# Nanobody replacements against a TPR_REGION domain-containing protein

The target is a TPR_REGION domain-containing protein from Spiruromorpha.

Target sequence: NVRIIEMAKIESTATTAEAERYRFEGNEHFRSFRYHNAIKSYTRSLECHETSPVLANRAQAYLNIKQYVLYFDLFKLK

Starting nanobody (VHH), numbered sequentially along the chain: EVQLVESGGGLVQPGGSLRLSCTASGMIFRILEMGWYRQAPGNQRELAATIRSDGTTDYADSVKGRFTISRDKNTVYLQMNSLKPEDTAVYYCHLLYEGSRGVYGNYWGQGTQVTVSS

Co-folded model of the target and the binder:
């Protein structure tokens, strides 16, 4: 029980850390106006661990590429 | 809570000049880019000019040499010289910003009418 919880905690921490690395990478691309690369990094981050801030940033990167054409589910209701 | 206050539009004769300004305020950690887009009736909104945080500028081919974008802190200016009837449009200020660390957003002004007619 304690071992199972410890192993789950270790795995969750590693997955969260990996997601954070991709989020940081995506932010670096975004601040440099490399939106396609930002989208790739944010997508990898979300595959590791889904968070609302990363979803929103990826949506923003999509909007910046086209400004009119592409929508994420979070923004369709506009 | 971001706001953009635009000013400087109006009616001018061909060959005239106008200076647009737009001031950003609110919860802004840093500004990445500011600029002006324009939309004539029946057309899609198009880029006129942008200026990035590193000073890099970009202009539509149709305005190069006639429009100059500059920025002072949270205010962006568009000096429009040698205006032509085809410059007639609503000009929208645009802000790309970091609201809090690592959280990005875009914000659009309400628009200011520029009319070039004799």
């Amino acid at each position: 029980n304690v071992r199972i919880i410890e192993m789950a905690k270790i795995e969750s921490t590693a997955t969260t850390a990996e997601a954070e690395r991709y989020r940081f990478e995506g932010n670096e691309h975004f601040r440099s106006f490399r939106y396609h690369n930002a989208i790739k990094s944010y997508t990898r981050s979300l595959e590791c661990h889904e968070t609302s801030p990363v979803l929103a940033n990826r949506a923003q990167a999509y909007l910046n590429i086209k400004q009119y054409v592409l929508y994420f589910d979070l923004f369709k209701l506009k | 809570e971001v706001q953009l206050v635009e000013s400087g539009g109006g009616l001018v004769q061909p060959g005239g000049s106008l200076r647009l300004s737009c001031t950003a305020s609110g919860m802004i950690f840093r500004i990445l880019e500011m600029g002006w887009y324009r939309q004539a009736p029946g057309n899609q909104r198009e880029l006129a000019a942008t200026i990035r945080s590193d000073g890099t500028t970009d202009y539509a081919d149709s305005v190069k040499g006639r429009f100059t974008i500059s920025r002072d802190k949270n205010t962006v200016y568009l000096q429009m010289n040698s205006l032509k009837p085809e410059d007639t449009a609503v000009y929208y200020c645009h802000l790309l910003y970091e609201g809090s660390r690592g959280v990005y957003g875009n914000y659009w002004g309400q628009g200011t009418q520029v009319t070039v007619s004799s």

All structures and binding effects described here are computed estimates, and only experiments could confirm them.

## 1. L32E, R52N and N106S

Round 1 made three replacements in the starting design. L32, in CDR1, lay against the target's F30 and F33. R52, in CDR2, rested on F33, and N106, in CDR3, hydrogen-bonded to Q60. L32E introduced a negative charge, R52N a shorter neutral side chain and N106S a smaller polar one.

The triple variant was predicted to bind far worse, so the starting design remained the best design so far. The model did not settle on a trustworthy placement, leaving no new contacts to read. A charge at position 32, beside two phenylalanines, may have contributed, but the round could not separate the three replacements.

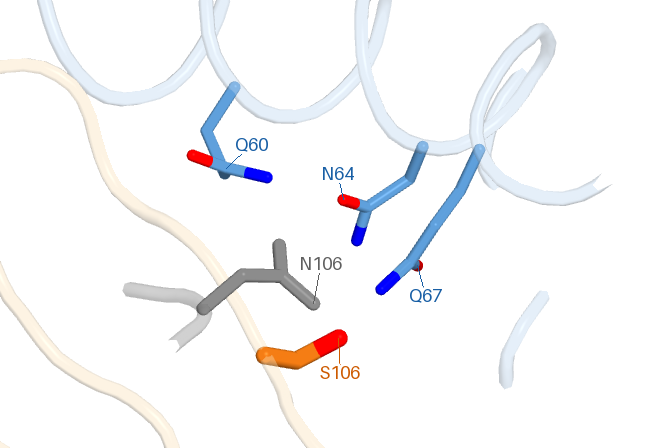
Close-up of N106S near the target's Q60, N64 and Q67, with the old side chain in gray, the new one in orange and the target's residues in blue. Each close-up shows one of several predicted models, with close polar atoms joined by dashes; a bond that most other predictions lack is treated as absent in the text.

## 2. R52Y

Round 2 returned to the starting design and changed only R52, the CDR2 residue resting on the target's F33. R52Y exchanged a long, positively charged side chain for an aromatic ring with a hydroxyl group.

The replacement was predicted to weaken binding by a large margin and was not kept. Two aromatic rings can often stack well, yet the model gave no reliable placement for this variant. Whether Y52 met F33 at all was therefore unknown, and the result had no structural explanation.

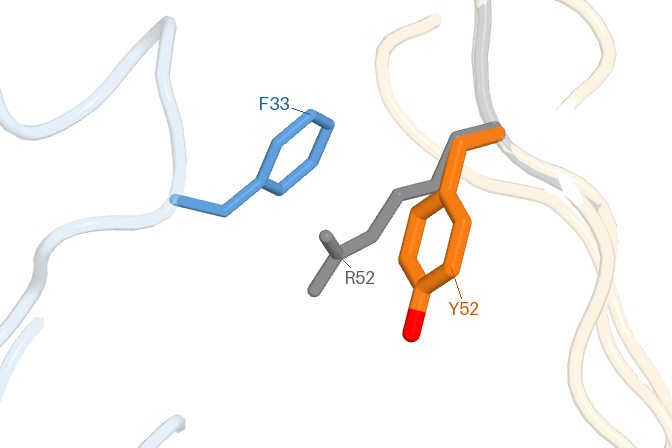
Close-up of R52Y laid onto the earlier design's pose, with the target's F33.

## 3. R52Y, L96M and G102P

Round 3, again built on the starting design, combined R52Y with two CDR3 replacements. L96 sat against the target's F30 and F33, and the backbone of G102 hydrogen-bonded to N57. L96M kept a greasy side chain but made it more flexible, while G102P put the most rigid residue in place of the most flexible.

Binding was again predicted to be far worse, and the starting design stayed in place. No dependable pose emerged. Proline lacks the backbone N–H that glycine has and restricts the loop, which may have hurt here, but the blame could not be divided among the three.

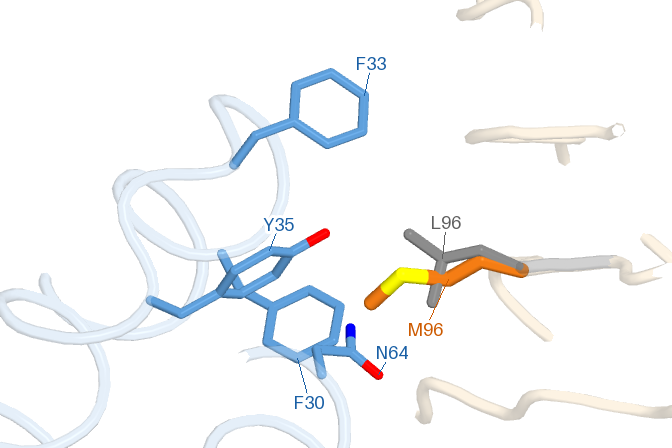
Close-up of L96M laid onto the earlier design's pose, with the target's F30, F33, Y35 and N64.

## 4. E33Y

Round 4 changed one CDR1 residue of the starting design. The binder's E33 made only slight contact with the target's F33. E33Y removed its negative charge and added a larger aromatic side chain.

The variant was predicted to bind worse, a plain loss rather than a large one, and it was set aside. Since the model was unsure where the binder sat, the contacts did not show why an aromatic residue next to F33 failed to help.

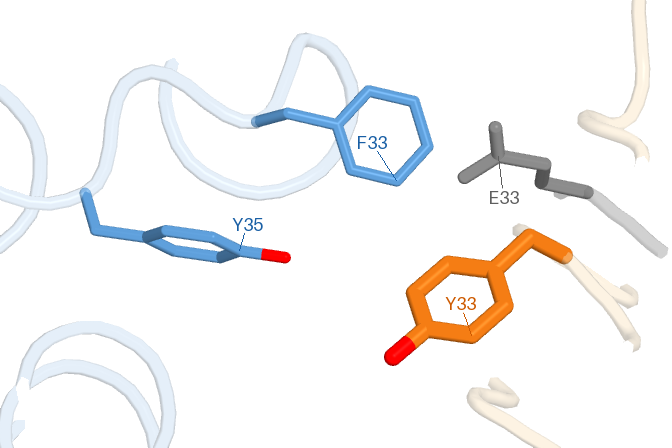
Close-up of E33Y with the target's F33 and Y35.

## 5. R52E

Round 5 went back to R52 in the starting design, where the arginine lay along the target's F33. R52E reversed the charge at this position and shortened the side chain.

This replacement was predicted to weaken binding greatly, and the starting design was retained. There was again no pose firm enough to supply new contacts. A likely reason is that a negatively charged group gains little beside a nonpolar phenylalanine ring.

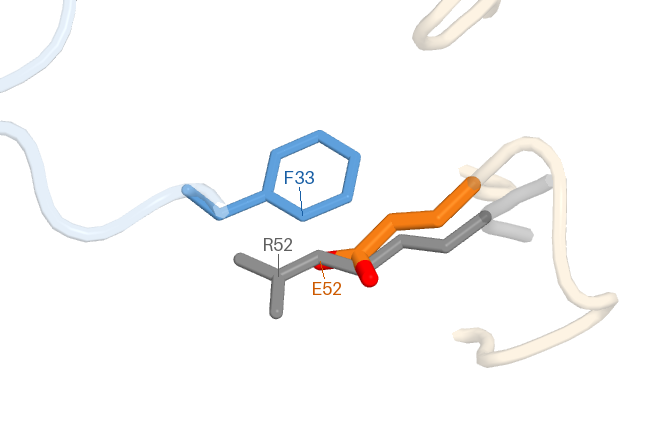
Close-up of R52E with the target's F33.

## 6. D58H

Round 6 changed D58, a CDR2 residue of the starting design with no lasting contact to the target. D58H replaced a small, negatively charged side chain with a larger aromatic ring.

The replacement was predicted to strengthen binding, and D58H became part of the best design so far. H58 now lay against the target's F72, a loop residue near the end of the chain. The binder also shifted, and its framework residue Y37 came to rest on Y71. The likely benefit was an aromatic side chain meeting an aromatic partner where the aspartate had met nothing.

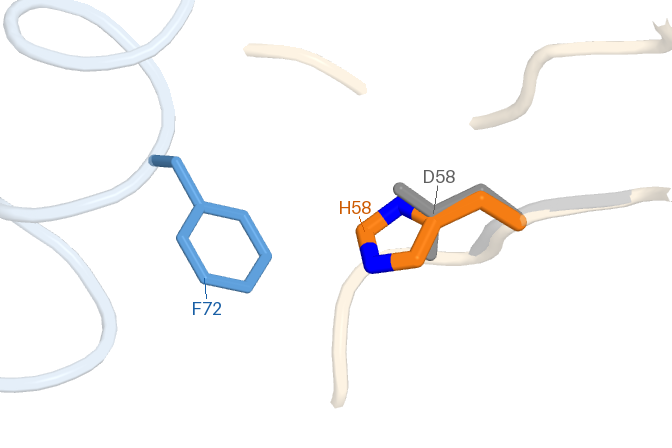
Close-up of D58H, with the old binder laid onto the new pose, and the target's F72.

## 7. R52Y

Round 7 tried R52Y once more, this time with H58 in place. R52 still rested on the target's F33 before the replacement.

Even in this setting, the variant was predicted to bind far worse, and R52 was kept. This time the pose was readable. Y52 did touch F33, and the binder's Y37 gained a hydrogen bond to Q67. The listed contacts therefore looked no poorer than before, and they did not explain the size of the loss.

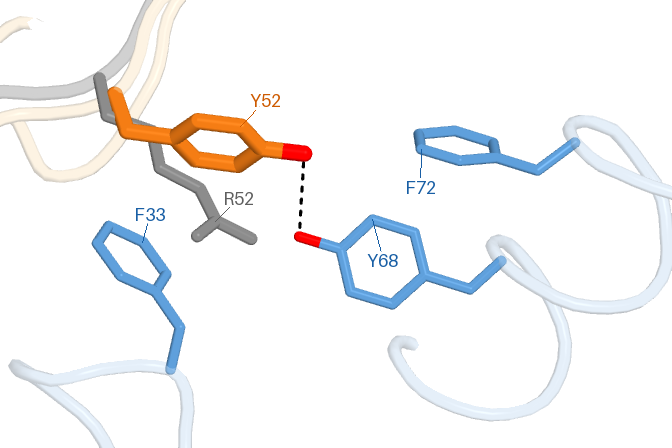
Close-up of R52Y with the target's F33, Y68 and F72.

## 8. Y104W

Round 8 changed Y104, a central CDR3 residue, in the design carrying H58. Its side chain hydrogen-bonded to the backbone of the target's N27 and to R31, while its ring lay against N27, F30, R31 and N57. Its backbone also hydrogen-bonded to N57. Y104W brought in a larger, two-ring side chain.

The replacement was predicted to weaken binding by a wide margin and was dropped. The binder took up a different pose. W104 still met N27, F30 and R31 and kept the backbone bond to N57, but its side chain no longer lay against N57, and the tyrosine's side-chain hydrogen bonds were gone. Tryptophan was probably too bulky for this site.

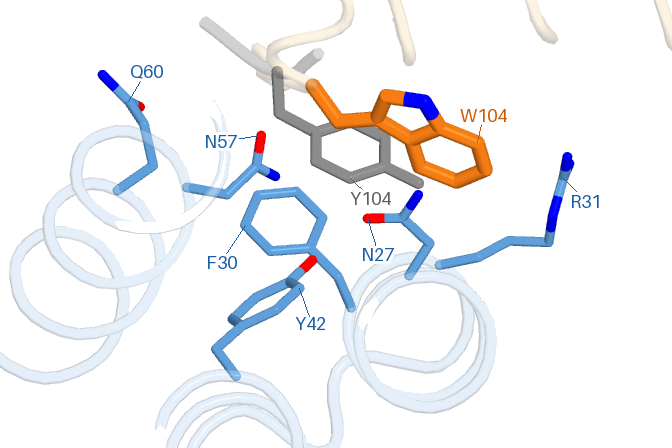
Close-up of Y104W with the target's N27, F30, R31, Y42, N57 and Q60.

## 9. L32S, G102D and Y104I

Round 9 made three replacements in the same design. L32 lay against the target's F30 and F33, G102 offered its backbone to N57, and Y104 held the central set of contacts described in round 8. L32S substituted a small polar residue, G102D added a negative charge, and Y104I replaced the aromatic ring with a branched aliphatic chain.

Together they were predicted to bind far worse, so none was carried forward. D102 formed a salt bridge with R23, touched P53 and kept its backbone bond to N57. I104 retained its neighbors but lost the side-chain hydrogen bonds. S32 had no lasting contact, and after a shift in pose R52 left F33 and Y37 left Y71. Lost nonpolar contact probably outweighed the new salt bridge, though no single replacement could be blamed.

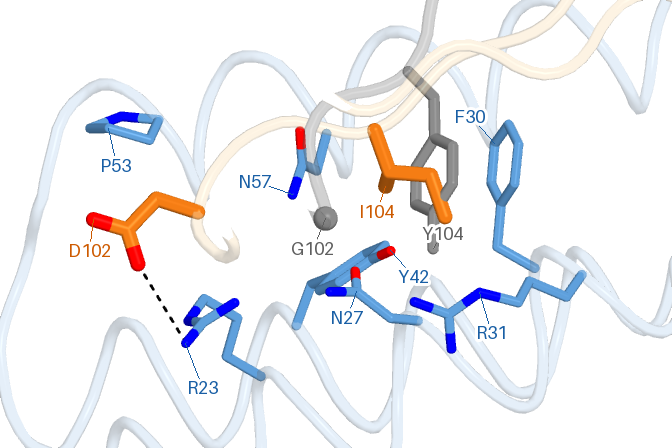
Close-up of Y104I and G102D with the target's R23, N27, F30, R31, Y42, P53 and N57.

## 10. V103T, Y104F and G105A

Round 10 altered three neighboring CDR3 residues in the H58 design. V103 only grazed the target's N57, and G105 only grazed Q60. Y104 remained at the center, with its ring contacts and side-chain hydrogen bonds. Y104F removed just the hydroxyl group, V103T added one, and G105A added a methyl group.

The trio was predicted to strengthen binding, and all three became part of the best design so far. F104 kept every ring contact and the backbone bond to N57 but gave up the side-chain hydrogen bonds. T103 and A105 still made only marginal contact. Elsewhere, L32 reached R31, L96 reached F33 and Y37 bonded to Q67, while N106 lost its bond to Q60. These extra contacts may account for the gain, but the round did not show which replacement mattered.

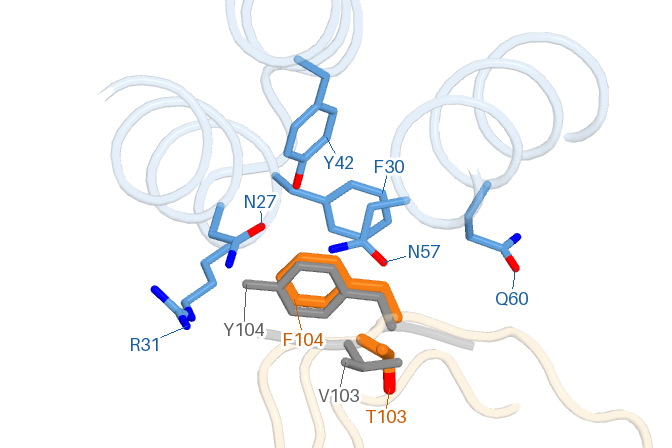
Close-up of Y104F and V103T with the target's N27, F30, R31, Y42, N57 and Q60.

## 11. R52T, E98D and A105E

Round 11 built on the F104 design. R52 lay against the target's F33, E98 in CDR3 formed a salt bridge with R31, and A105 brushed Q60. R52T shortened the side chain and removed its charge, E98D kept the charge on a shorter side chain, and A105E added a new negative charge.

This set was predicted to bind far worse and was not adopted. T52 still touched F33 and D98 still bridged to R31, while E105 had no stable partner. The pose shifted, and the framework residues Y37 and R45 lost Y71 as L47 lost F72. That loss of framework contact is a plausible cause, but the three replacements could not be told apart.

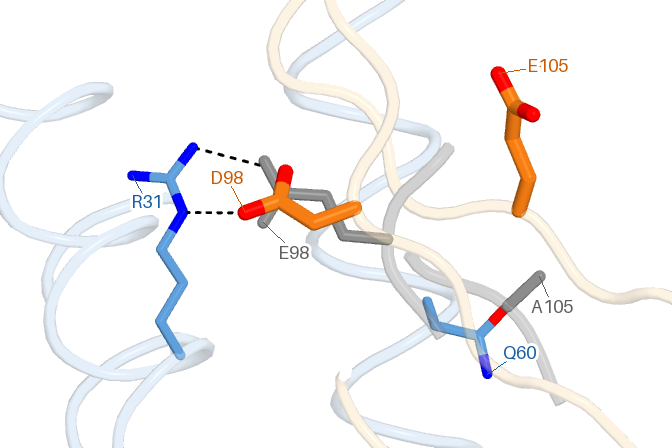
Close-up of E98D and A105E with the target's R31 and Q60.

## 12. F104Y

Round 12 put the hydroxyl group back at position 104 while leaving T103 and A105 in place. F104 lay against the target's N27, F30, R31 and N57, and its backbone bonded to N57.

The single replacement was predicted to weaken binding, and F104 stayed. Y104 recovered its side-chain hydrogen bonds to the backbone of N27 and to R31. However, H94 lost its bond to Q67, E98 its salt bridge with R31, and W108 its contact with Y71. The regained bonds probably did not make up for those losses. This round isolated position 104, where phenylalanine was predicted to serve better than tyrosine in this design.

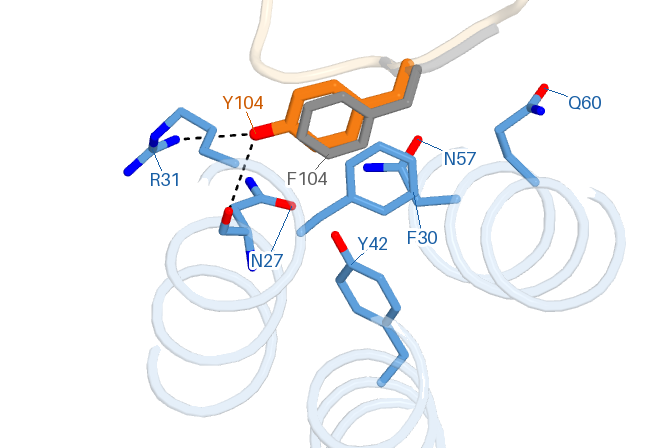
Close-up of F104Y with the target's N27, F30, R31, Y42, N57 and Q60.

## 13. R52V

Round 13 replaced R52, still resting on the target's F33, with a smaller, uncharged and nonpolar residue.

R52V was predicted to leave binding about unchanged, so the best design so far kept its arginine. V52 still touched F33. T103 gained contact with P53 and N57, and the binder's R30 with R31, while Y37 and H94 lost their bonds to Q67 and L47 lost F72. Gains and losses may simply have balanced, which suggests that a positive charge was not essential at position 52.

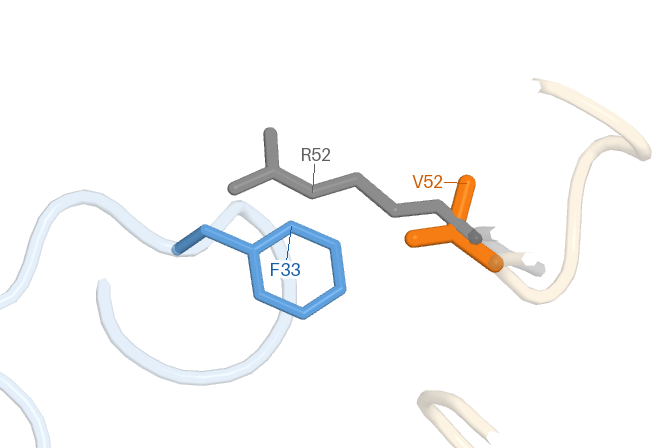
Close-up of R52V with the target's F33.

## 14. R30P

Round 14 changed R30 in CDR1, which placed its positive charge close to that of the target's R31. R30P removed the charge and stiffened the loop.

Although it relieved an apparent repulsion, the replacement was predicted to bind worse and was discarded. P30 had no lasting contact. E98 touched R31, the backbone of G102 bonded to N27, and N106 bonded to Q60, but the shifted pose cost Y37 and R45 their contact with Y71 and L47 its contact with F72. Those framework losses probably outweighed the gains.

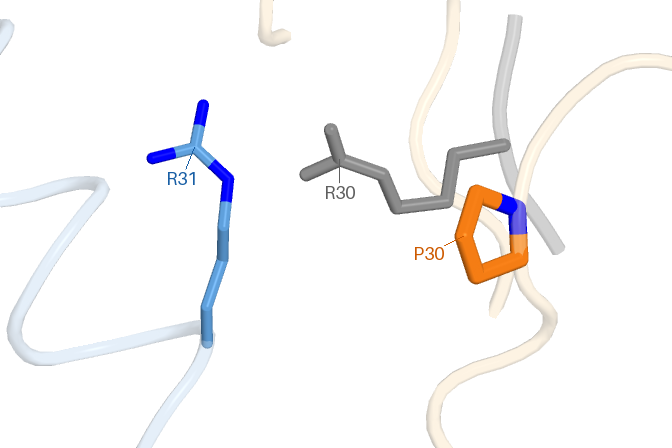
Close-up of R30P with the target's R31.

## 15. N106S

Round 15 tested N106S alone in the F104 design. By this stage N106 hydrogen-bonded to the target's N64 rather than to Q60. Serine kept a polar side chain but made it smaller.

The replacement was predicted to strengthen binding, and S106 joined the best design so far. Both its backbone and its side chain now bonded to Q60. L96 also reached Q60, and the backbones of R101 and G102 bonded to R23 and N27, although L32 lost R31 and L96 lost F33. The compact polar side chain probably suited the polar Q60.

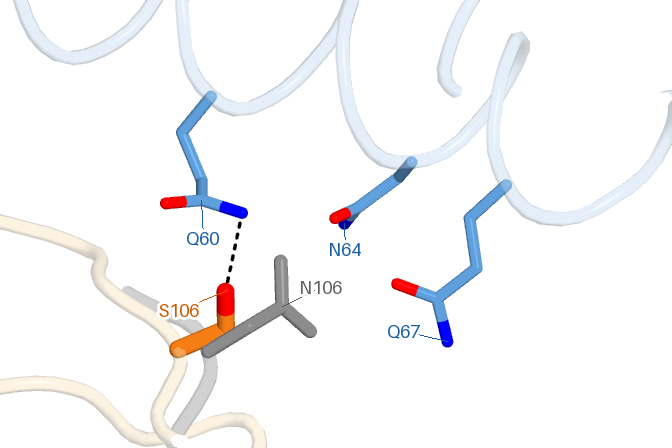
Close-up of N106S with the target's Q60, N64 and Q67.

## 16. F104V

Round 16 changed F104 in the design carrying S106. The ring still lay against the target's N27, F30, R31 and N57, with a backbone bond to N57. F104V kept a nonpolar side chain but made it much smaller and removed the ring.

It was predicted to bind far worse, and F104 was retained. V104 touched only F30 and N57, though its backbone bond survived. L32 moved from F33 to R31, and R101 lost its backbone bond to R23. Valine was probably too small to fill the space held by the aromatic ring.

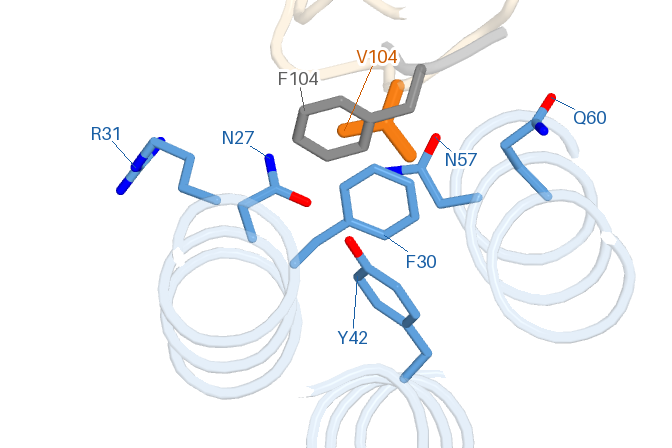
Close-up of F104V with the target's N27, F30, R31, Y42, N57 and Q60.

## Final design

The best design overall was the one from round 15, carrying D58H, V103T, Y104F, G105A and N106S. It was predicted to bind far better than the starting design.

Final sequence: EVQLVESGGGLVQPGGSLRLSCTASGMIFRILEMGWYRQAPGNQRELAATIRSDGTTHYADSVKGRFTISRDKNTVYLQMNSLKPEDTAVYYCHLLYEGSRGTFASYWGQGTQVTVSS

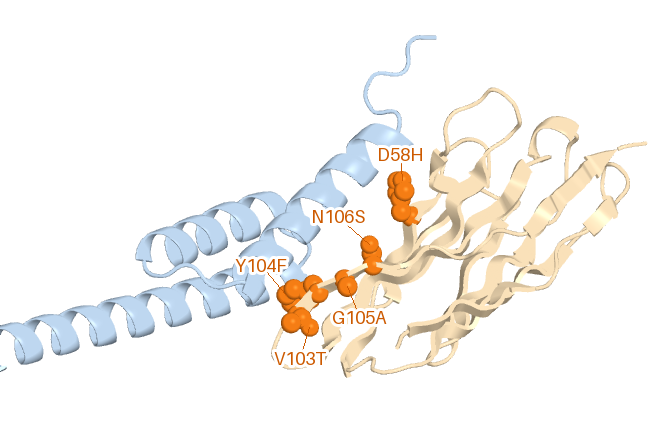
The whole final complex, with the target in pale blue, the binder in pale orange and the side chains that differ from the start as orange spheres.

## What this target wants from a binder

The predictions favored a single aromatic ring at position 104, set among the target's N27, F30, R31 and N57. Phenylalanine did better than tyrosine when tested alone, while tryptophan and valine each cost a great deal. At position 58, histidine beside F72 was favored over aspartate. At position 106, serine facing Q60 was favored over asparagine once F104 was in place.

Position 52 met F33 and called for care. Arginine and valine were predicted to be nearly equal, but tyrosine and glutamate were each much worse. Nearby, L32 and L96 supplied greasy contact. Replacing L32 with glutamate or serine, or L96 with methionine, appeared only in losing combinations, so keeping the leucines is cautious rather than proven advice. The same doubt applies to G102, whose backbone bonded to N57, and to E98, which paired with R31. T103 and A105 arrived together with F104, and their own value is unknown.

R30 and E33 are best left alone, since R30P and E33Y were each predicted to weaken binding. The framework residues Y37, R45, L47 and W108 lay near Y71 and F72, and H94 bonded to Q67. None of these was replaced, but several losing variants gave up some of those contacts, so a new design should be checked for keeping them.